# Mutations in an antibody Fv against a GCN5-like N-acetyltransferase

The target is a GCN5-like N-acetyltransferase from Lactobacillales: MRVHTGSETWQHAAALYIRLNVFVLERGIAIEDEFDDNDEPDRVYTVVYSDDGQPAATGRFQTIDDQTMRPGRIATLKAFRGQHLGAQVIVELETYGKAHGYTKSLIHSELTAQGFYERQGYHVVSDIYEEDGVPCVNVAKDL

Starting Fv, numbered sequentially along each chain (H: marks heavy-chain residues, L: light-chain residues, and target residues have no prefix): VH: QVQLVQSGAEVKKPGSSVKVSCKASGGSFSSFAIHWVRQAPGQGLEWIGRILPIFDITNYNQKFKGRATITADKSTSTAYMELSSLRSEDTAVYYCARVDGKTDYLLSYWGQGTLVTVSS VL: QIQLTQSPSSLSASVGDRVTITCSASSSVAEMYWYQQKPGKAPKAWIYYTSNLESGVPSRFSGSGSGTDYTLTISSLQPEDFATYYCQQKQRSRFTFGGGTKVEIK

Co-folded model of the target and the binder:
Amino acid sequence: MRVHTGSETWQHAAALYIRLNVFVLERGIAIEDEFDDNDEPDRVYTVVYSDDGQPAATGRFQTIDDQTMRPGRIATLKAFRGQHLGAQVIVELETYGKAHGYTKSLIHSELTAQGFYERQGYHVVSDIYEEDGVPCVNVAKDL
Amino acid sequence: QVQLVQSGAEVKKPGSSVKVSCKASGGSFSSFAIHWVRQAPGQGLEWIGRILPIFDITNYNQKFKGRATITADKSTSTAYMELSSLRSEDTAVYYCARVDGKTDYLLSYWGQGTLVTVSS
Amino acid sequence: QIQLTQSPSSLSASVGDRVTITCSASSSVAEMYWYQQKPGKAPKAWIYYTSNLESGVPSRFSGSGSGTDYTLTISSLQPEDFATYYCQQKQRSRFTFGGGTKVEIK
């Protein structure tokens, strides 16, 4: 597995390919809702590639303020699930954020993913809320 | 630095269409969404829709379904909002606005507004 | 989809008063955004992510809240704070504004 974090055109294409498959095709989210204002060409993504170069997992780097990163759009292609690739994506985004002066990370987590982020050292910092009918909770970590 | 300059005020008859332009300068045009928001006299803000020019992806408030068309011309760094089948209740100031890219969906840059008056 | 209800729709207060504006969401949300608009002008981004002040916003302004209930507070009202304040939410790429609260100085 090879991991890259950047904003190259091919990196952007790989990240959006994974999200198209996971969020649009598998979960049924509308294209116009999934691809949003934060998918501009300079956006930084992490992508995990398989040994044969196939994009497998991704995450998007976002921020709240000068010190707080907000990773989002974490997705792993179905064929690559169960291999800890989501955790690798989070670690790589955190490494990128630390190198760029960010000291905190906050994630809008689906409630069903809370345990995954807690295993990465995140802790709950909000009440449960809903986004498009999906129960969610915010989790945060000092970097 | 980022500036949004809109076309001038328009007076329209019921049943006609209006097309408002929004020219962006001071940054990359195609990589940031342009939103359209209107405000009827004495009323609040109402979101119409947005376009992300790099992907030519649009999203609309359901209220305007079939009447609003948002487009972009990357060669001139200009977004457009066309509203058809105009009625008197479409009289409003129409704003374009752009996100800042640093925060989720904060509309940090606004055009000066375009007054569209629909009168018989 | 999310509906936002602002309260009050208008208020009058004296210079130096503490003013609180509320925004209630139809279901629990993660955060809230606020805009200030003066008569004849485009709105200005004011507060983002519930409590973060935009650059140039005076420290007398604050935002707070969670779940369905969010507030914008002015600790000591000044004459330049006469404006209408709007809350805003998004669900994915769809935006919703509150109805606005007009603040008038006595």
């Amino acid at each position: 597995m090879r991991v890259h974090t950047g904003s190259e055109t091919w990196q952007h294409a790989a990240a959006l390919y994974i999200r198209l498959n996971v969020f649009v095709l598998e979960r049924g989210i509308a294209i116009e809702d999934e691809f949003d204002d934060n998918d501009e060409p300079d956006r930084v993504y992490t992508v995990v590639y398989s040994d044969d170069g196939q994009p497998a997992a991704t995450g998007r780097f976002q921020t709240i303020d000068d010190q707080t990163m907000r990773p989002g759009r974490i997705a792993t292609l179905k064929a690559f699930r169960g291999q800890h690739l989501g955790a690798q994506v989070i670690v790589e985004l955190e490494t990128y954020g630390k190198a760029h002066g960010y000291t905190k990370s906050l994630i809008h987590s689906e409630l069903t993913a809370q345990g995954f982020y807690e295993r990465q050292g995140y802790h709950v910092v909000s009440d449960i809320y809903e986004e498009d009918g999906v129960p969610c909770v915010n989790v945060a970590k000092d970097l | 630095q980022v500036q949004l300059v809109q076309s001038g005020a328009e007076v329209k008859k019921p049943g006609s269409s209006v097309k408002v332009s929004c020219k962006a300068s001071g940054g990359s045009f195609s990589s940031f969404a342009i939103h359209w928001v209107r405000q009827a006299p004495g009323q609040g803000l109402e979101w119409i829709g947005r376009i992300l020019p790099i992907f030519d992806i649009t999203n609309y408030n359901q209220k305007f379904k079939g009447r609003a068309t948002i487009t972009a011309d990357k060669s001139t760094s200009t977004a457009y909002m066309e509203l058809s089948s105009l009625r008197s209740e479409d009289t409003a100031v129409y704003y374009c606005a752009r996100v800042d890219g640093k925060t989720d969906y904060l509309l940090s840059y606004w055009g000066q507004g375009t007054l569209v008056t629909v009168s018989s | 989809q999310i509906q936002l209800t602002q309260s009050p729709s208008s208020l009058s207060a004296s210079v130096g008063d503490r003013v609180t504006i509320t925004c209630s969401a139809s279901s629990s949300v993660a955060e809230m955004y606020w805009y200030q608009q003066k008569p004849g002008k485009a709105p200005k981004a004011w507060i983002y992510y519930t409590s973060n002040l935009e650059s140039g916003v005076p420290s007398r302004f604050s935002g707070s809240g969670s779940g369905t209930d969010y507030t914008l507070t002015i600790s000591s009202l000044q004459p330049e704070d006469f404006a209408t304040y709007y809350c805003q939410q998004k669900q994915r790429s769809r935006f919703t504004f509150g109805g606005g609260t007009k603040v008038e100085i006595k």

All structures and changes in binding described here are computed predictions, not laboratory measurements.

## The heavy-chain loops and CDR-L3

The first design is H:D104N/L:S93H. In CDR-H3, H:D104 forms a hydrogen bond with target Q62 and a salt bridge with R70, while L:S93 in CDR-L3 hydrogen-bonds to the E32 backbone. The design is inferior by the score, so the starting Fv remains the reference, the best design so far. The variant cannot be placed reliably on the target. Lost charge or crowding by histidine could be responsible.

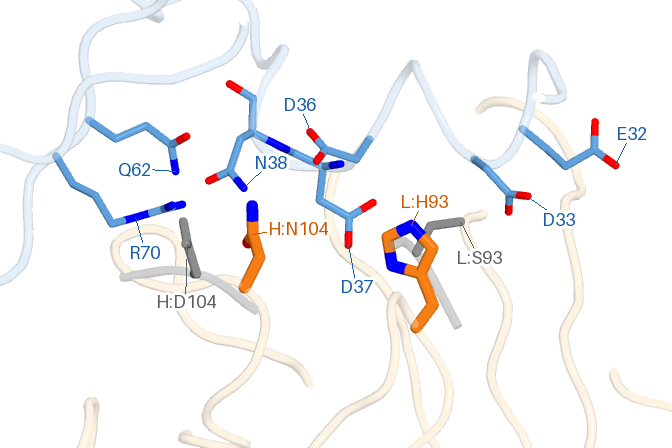
H:D104N/L:S93H near target E32, Q62 and R70, with old side chains in gray, new ones in orange and target residues in blue. Each close-up shows one of several predicted models, with close polar atoms joined by dashes; the description keeps to bonds found in a majority of the models.

H:S30W/H:I54L changes a CDR-H1 serine with no stable target contact and a CDR-H2 isoleucine that rests against P41. The modelled interface improves greatly, and this design becomes the reference. H:W30 only grazes P41, and H:L54 still lies against it. Nearby, H:L52 gains packing with F35 and D36, and H:I57 with I31, although D37 loses its salt bridge to H:R50 and its packing with H:Y105. A closer fit of CDR-H2 may explain the gain, which cannot be assigned to either mutation alone.

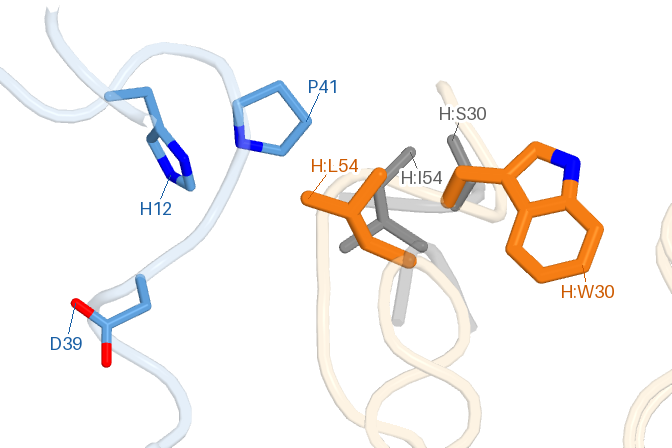
H:S30W/H:I54L beside target H12, D39 and P41.

H:Y105T/L:S93A replaces two hydrogen-bonding residues: in the reference, H:Y105 bonds to D36, and L:S93 to the backbone of D33 and F35. The predicted effect is negative, and the pair is dropped. H:T105 makes no lasting contact, L:A93 only brushes the target, and L:R92 trades its salt bridge with D132 for one with E34, close to the like-charged R73. Threonine is probably too short to stand in for tyrosine, although either mutation could contribute.

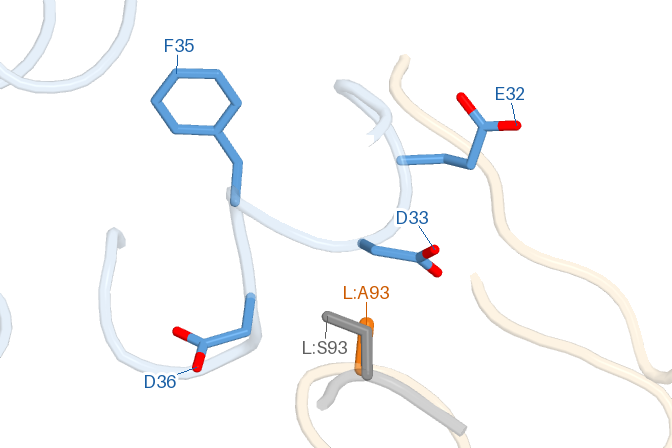
L:S93A with target E32, D33, F35 and D36.

H:T103P alters a CDR-H3 residue that has no persistent contact with the target. The design is superior by the score and is carried forward. Proline makes no such contact either, but H:Y105 now packs against D36, while L:K90 loses its salt bridge to that residue. Because proline restricts the backbone, it may hold the loop in a shape that presents the tyrosine well.

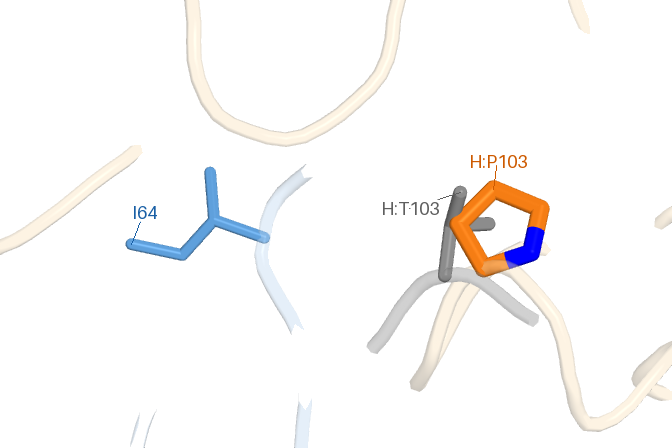
H:T103P and target I64.

In H:I57L/H:D100N, the original isoleucine lies against I31 and E32, and the aspartate has no regular target partner. The modelled interface improves, and both mutations join the reference. H:L57 reaches F35 as well as I31 and E32, whereas H:N100 still lacks a partner. Leucine's different branching may fit this patch better, and removing a negative charge may suit so acidic a site. The two effects are not separated.

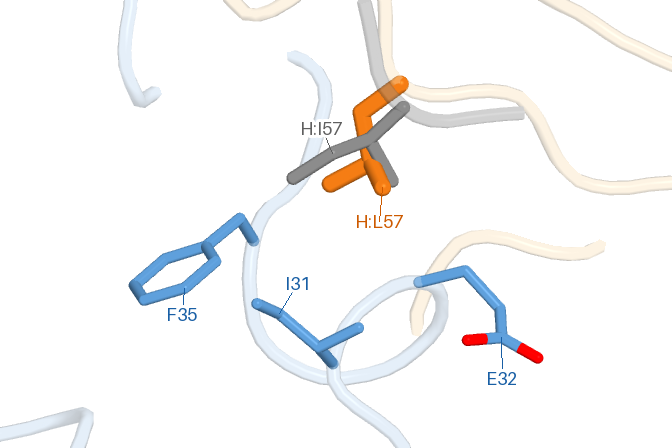
H:I57L with target I31, E32 and F35.

H:L54I/L:S93G restores isoleucine at the P41 contact and removes a serine that now hydrogen-bonds to the E32 backbone and touches D36. By the score the design is about level, and the reference stands. H:I54 keeps the P41 contact, L:G93 skims D33, and L:S28 and L:Q91 lose hydrogen bonds to the target backbone. Unless the mutations offset each other, neither the leucine nor the serine hydroxyl appears essential.

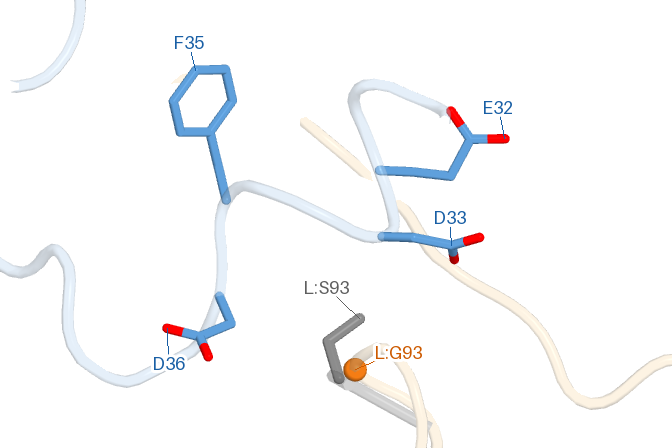
L:S93G beside target E32, D33, F35 and D36.

H:P103S/L:Q91R replaces the proline, which has no stable target contact, and a glutamine that packs against E131 and hydrogen-bonds to the D132 backbone. The modelled interface deteriorates, and neither mutation is kept. L:R91 forms a salt bridge with D132. In CDR-H3, H:D104 switches its salt bridge from R43 to R70, and H:K102 loses its bond to target Y102. A loop rearranged by the loss of proline may outweigh the new charge pair, but the arginine could carry its own cost.

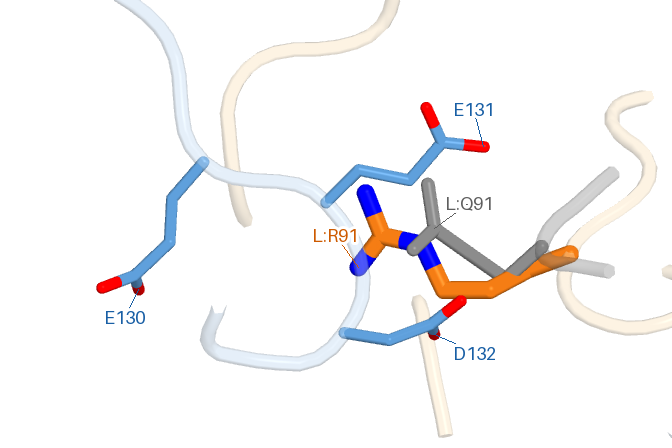
L:Q91R with target E130, E131 and D132.

## Polar and aromatic contacts of the heavy chain

H:S31N lengthens a CDR-H1 side chain that lightly touches E40 and P41. The predicted effect is neutral, and serine stays. H:N31 sits more fully against P41, but this contact seems to add little.

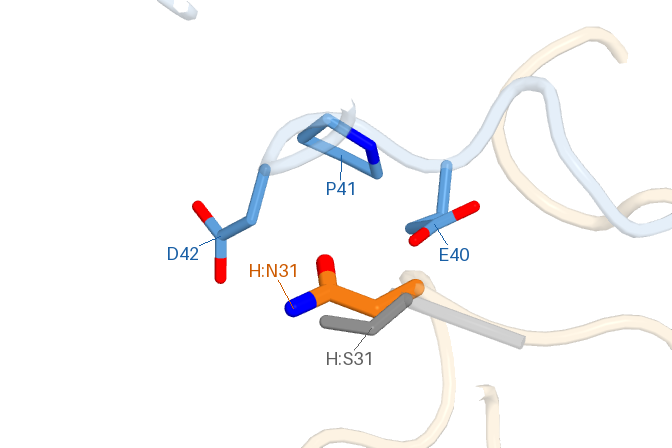
H:S31N near target E40, P41 and D42.

H:K102Q removes the charge of a lysine that forms a salt bridge with D66 and a hydrogen bond with target Y102. The design is comparable to the reference by the score and is not adopted. H:Q102 hydrogen-bonds to T63 instead, and L:K90 gains a salt bridge with E131. These polar contacts may compensate for those lost.

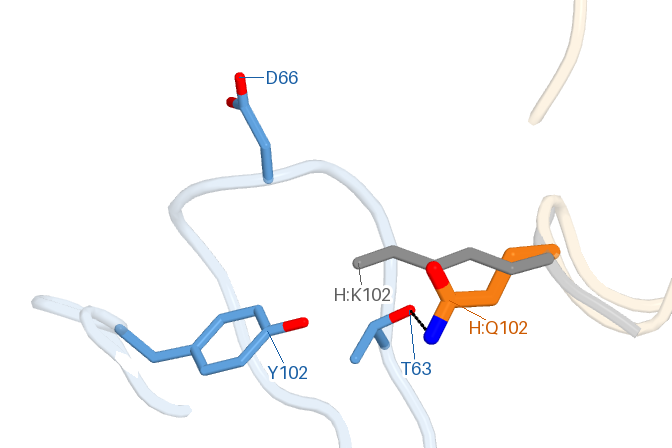
H:K102Q with target T63, D66 and Y102.

H:H35A/H:F55N replaces a histidine that hydrogen-bonds to D37 and a phenylalanine that rests on target L16. The predicted effect is strongly negative, leaving the reference unchanged. No dependable binding arrangement emerges, so the new contacts are unknown. Losing a polar partner for D37, hydrophobic cover for L16, or both is a plausible cause.

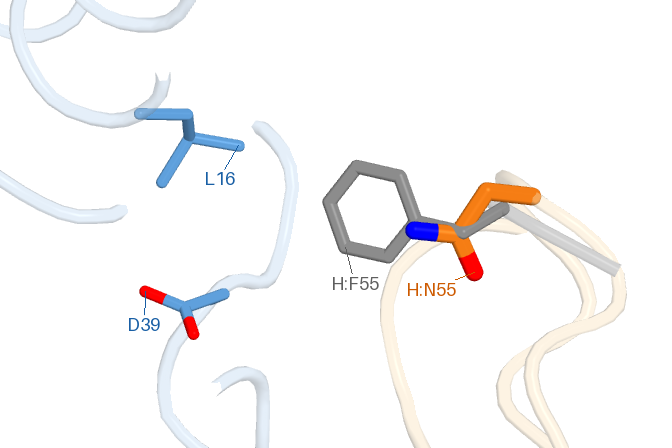
H:F55N, laid onto the reference pose, with target L16 and D39.

## The light chain near target I64 and H108

L:Y48R changes a framework tyrosine in marginal contact with I64 and D65. The design is inferior by the score and is set aside. L:R48 only grazes I64, and the larger changes occur in the heavy chain. CDR-H3 gains contacts with Q62, T63 and N38 but loses hydrogen bonds to R43 and Y102, and H:A33 comes away from D37. The tyrosine may therefore help to position CDR-H3.

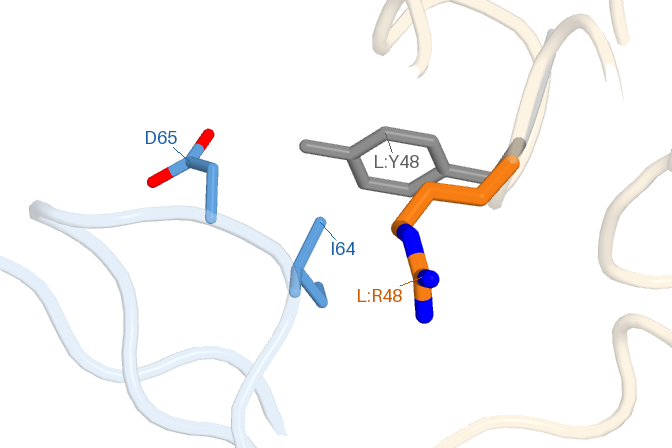
L:Y48R beside target I64 and D65.

L:E31V replaces a CDR-L1 glutamate that just reaches target H108. The modelled interface is essentially unchanged in quality, and the reference is retained. Valine touches H108 just as lightly, suggesting that little depends on the charge here.

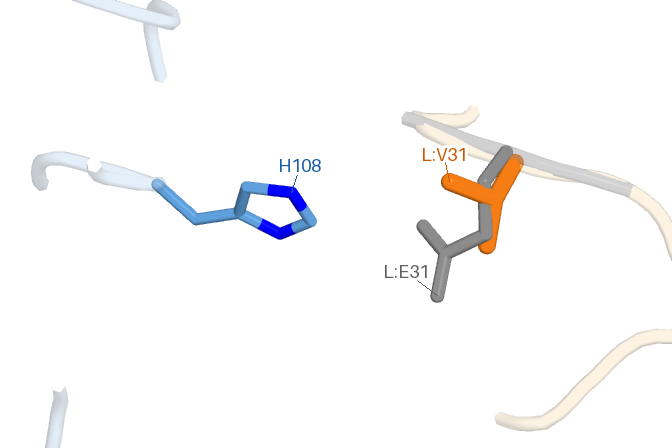
L:E31V and target H108.

## Around the target's acidic segments

L:Q91L/L:S93R changes the glutamine that contacts E131 and the D132 backbone, together with the serine that contacts D36 and the E32 backbone. The modelled interface deteriorates sharply, and the pair is discarded. The complex is too uncertain for contacts to be assigned. Leucine cannot form glutamine's side-chain hydrogen bond, and arginine may be too bulky for the serine's place, however attractive its charge looks beside acidic residues.

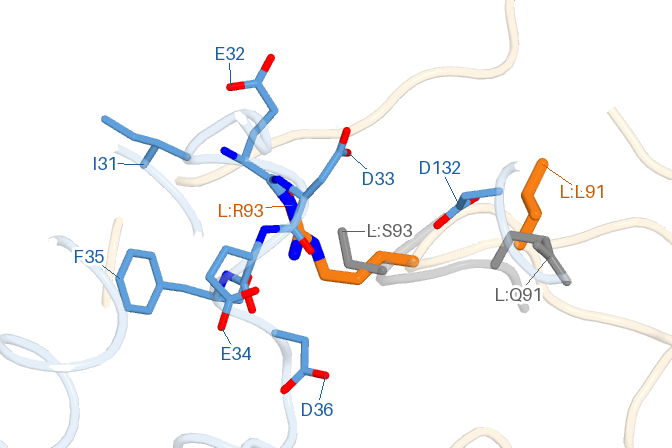
L:Q91L/L:S93R with target I31 through D36 and D132.

H:L52N puts a polar amide in place of the CDR-H2 leucine that packs against F35 and D36. This design is far inferior by the score, so leucine stays. H:N52 hardly touches either residue. Further away, H:Y105 loses its packing with D37 and L:Y49 its contacts with target H108. Since the two side chains are similar in size, leucine's nonpolar surface is probably what helps to seat the Fv.

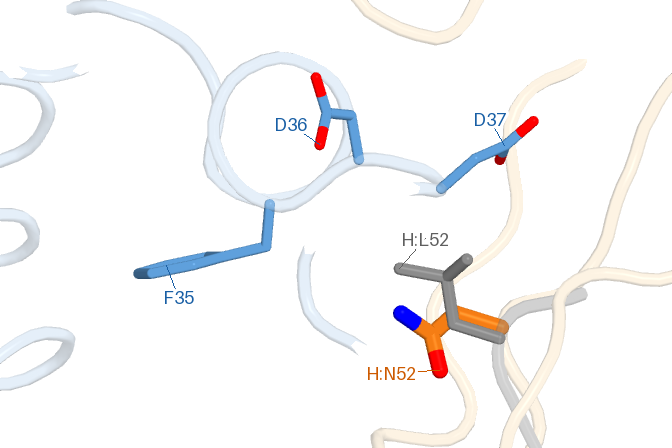
H:L52N with target F35, D36 and D37.

H:H35T/L:A30L replaces the histidine bonded to D37 and enlarges a CDR-L1 alanine lying against Y129. The predicted effect is large and negative, and the reference holds. The Fv again has no reliable placement. Both designs lacking H:H35 fare very poorly, which points to its bond with D37, but each carries another mutation, and here leucine could crowd Y129.

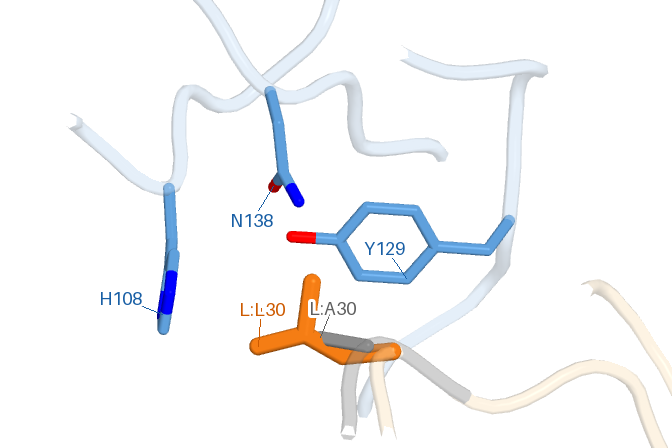
L:A30L near target H108, Y129 and N138.

## The interface as a whole

The best design, far superior to the start by the score, carries H:S30W/H:I54L/H:I57L/H:D100N/H:T103P: VH: QVQLVQSGAEVKKPGSSVKVSCKASGGSFWSFAIHWVRQAPGQGLEWIGRILPLFDLTNYNQKFKGRATITADKSTSTAYMELSSLRSEDTAVYYCARVNGKPDYLLSYWGQGTLVTVSS VL: QIQLTQSPSSLSASVGDRVTITCSASSSVAEMYWYQQKPGKAPKAWIYYTSNLESGVPSRFSGSGSGTDYTLTISSLQPEDFATYYCQQKQRSRFTFGGGTKVEIK

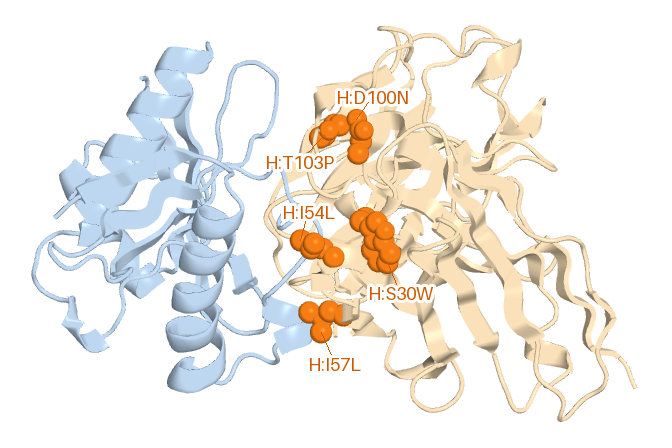
The final complex, with the target in pale blue, the binder in pale orange and side chains that differ from the start as orange spheres.

The predictions favor a binder that combines nonpolar packing with hydrogen bonds along the acidic stretch from I31 to P41. CDR-H2 supplies much of the packing. Leucine at H:52 has the clearest support, alongside H:L57 at I31 and F35, H:F55 at target L16, and leucine or isoleucine at H:54 against P41. H:H35, H:R50, H:N59 and H:Y105 provide hydrogen bonds, while H:D104, L:R92 and L:R94 pair with R43, E34 and D33, respectively. None of these polar residues is tested alone.

Residues with little direct contact also count: the predictions prefer proline to threonine at H:103 and tyrosine to arginine at L:48. H:W30 and H:N100 are favored only as members of pairs. Paired mutations likewise suggest keeping glutamine at L:91 and small side chains at L:93 and L:30, whereas H:31, H:102 and L:31 tolerate the substitutions tried.

The predictions argue against polar replacements in the CDR-H2 packing surface and, less directly, against shortening H:H35 or H:Y105. They also give no support to adding positive charge simply because the site is acidic, since every design that introduces an arginine is inferior by the score.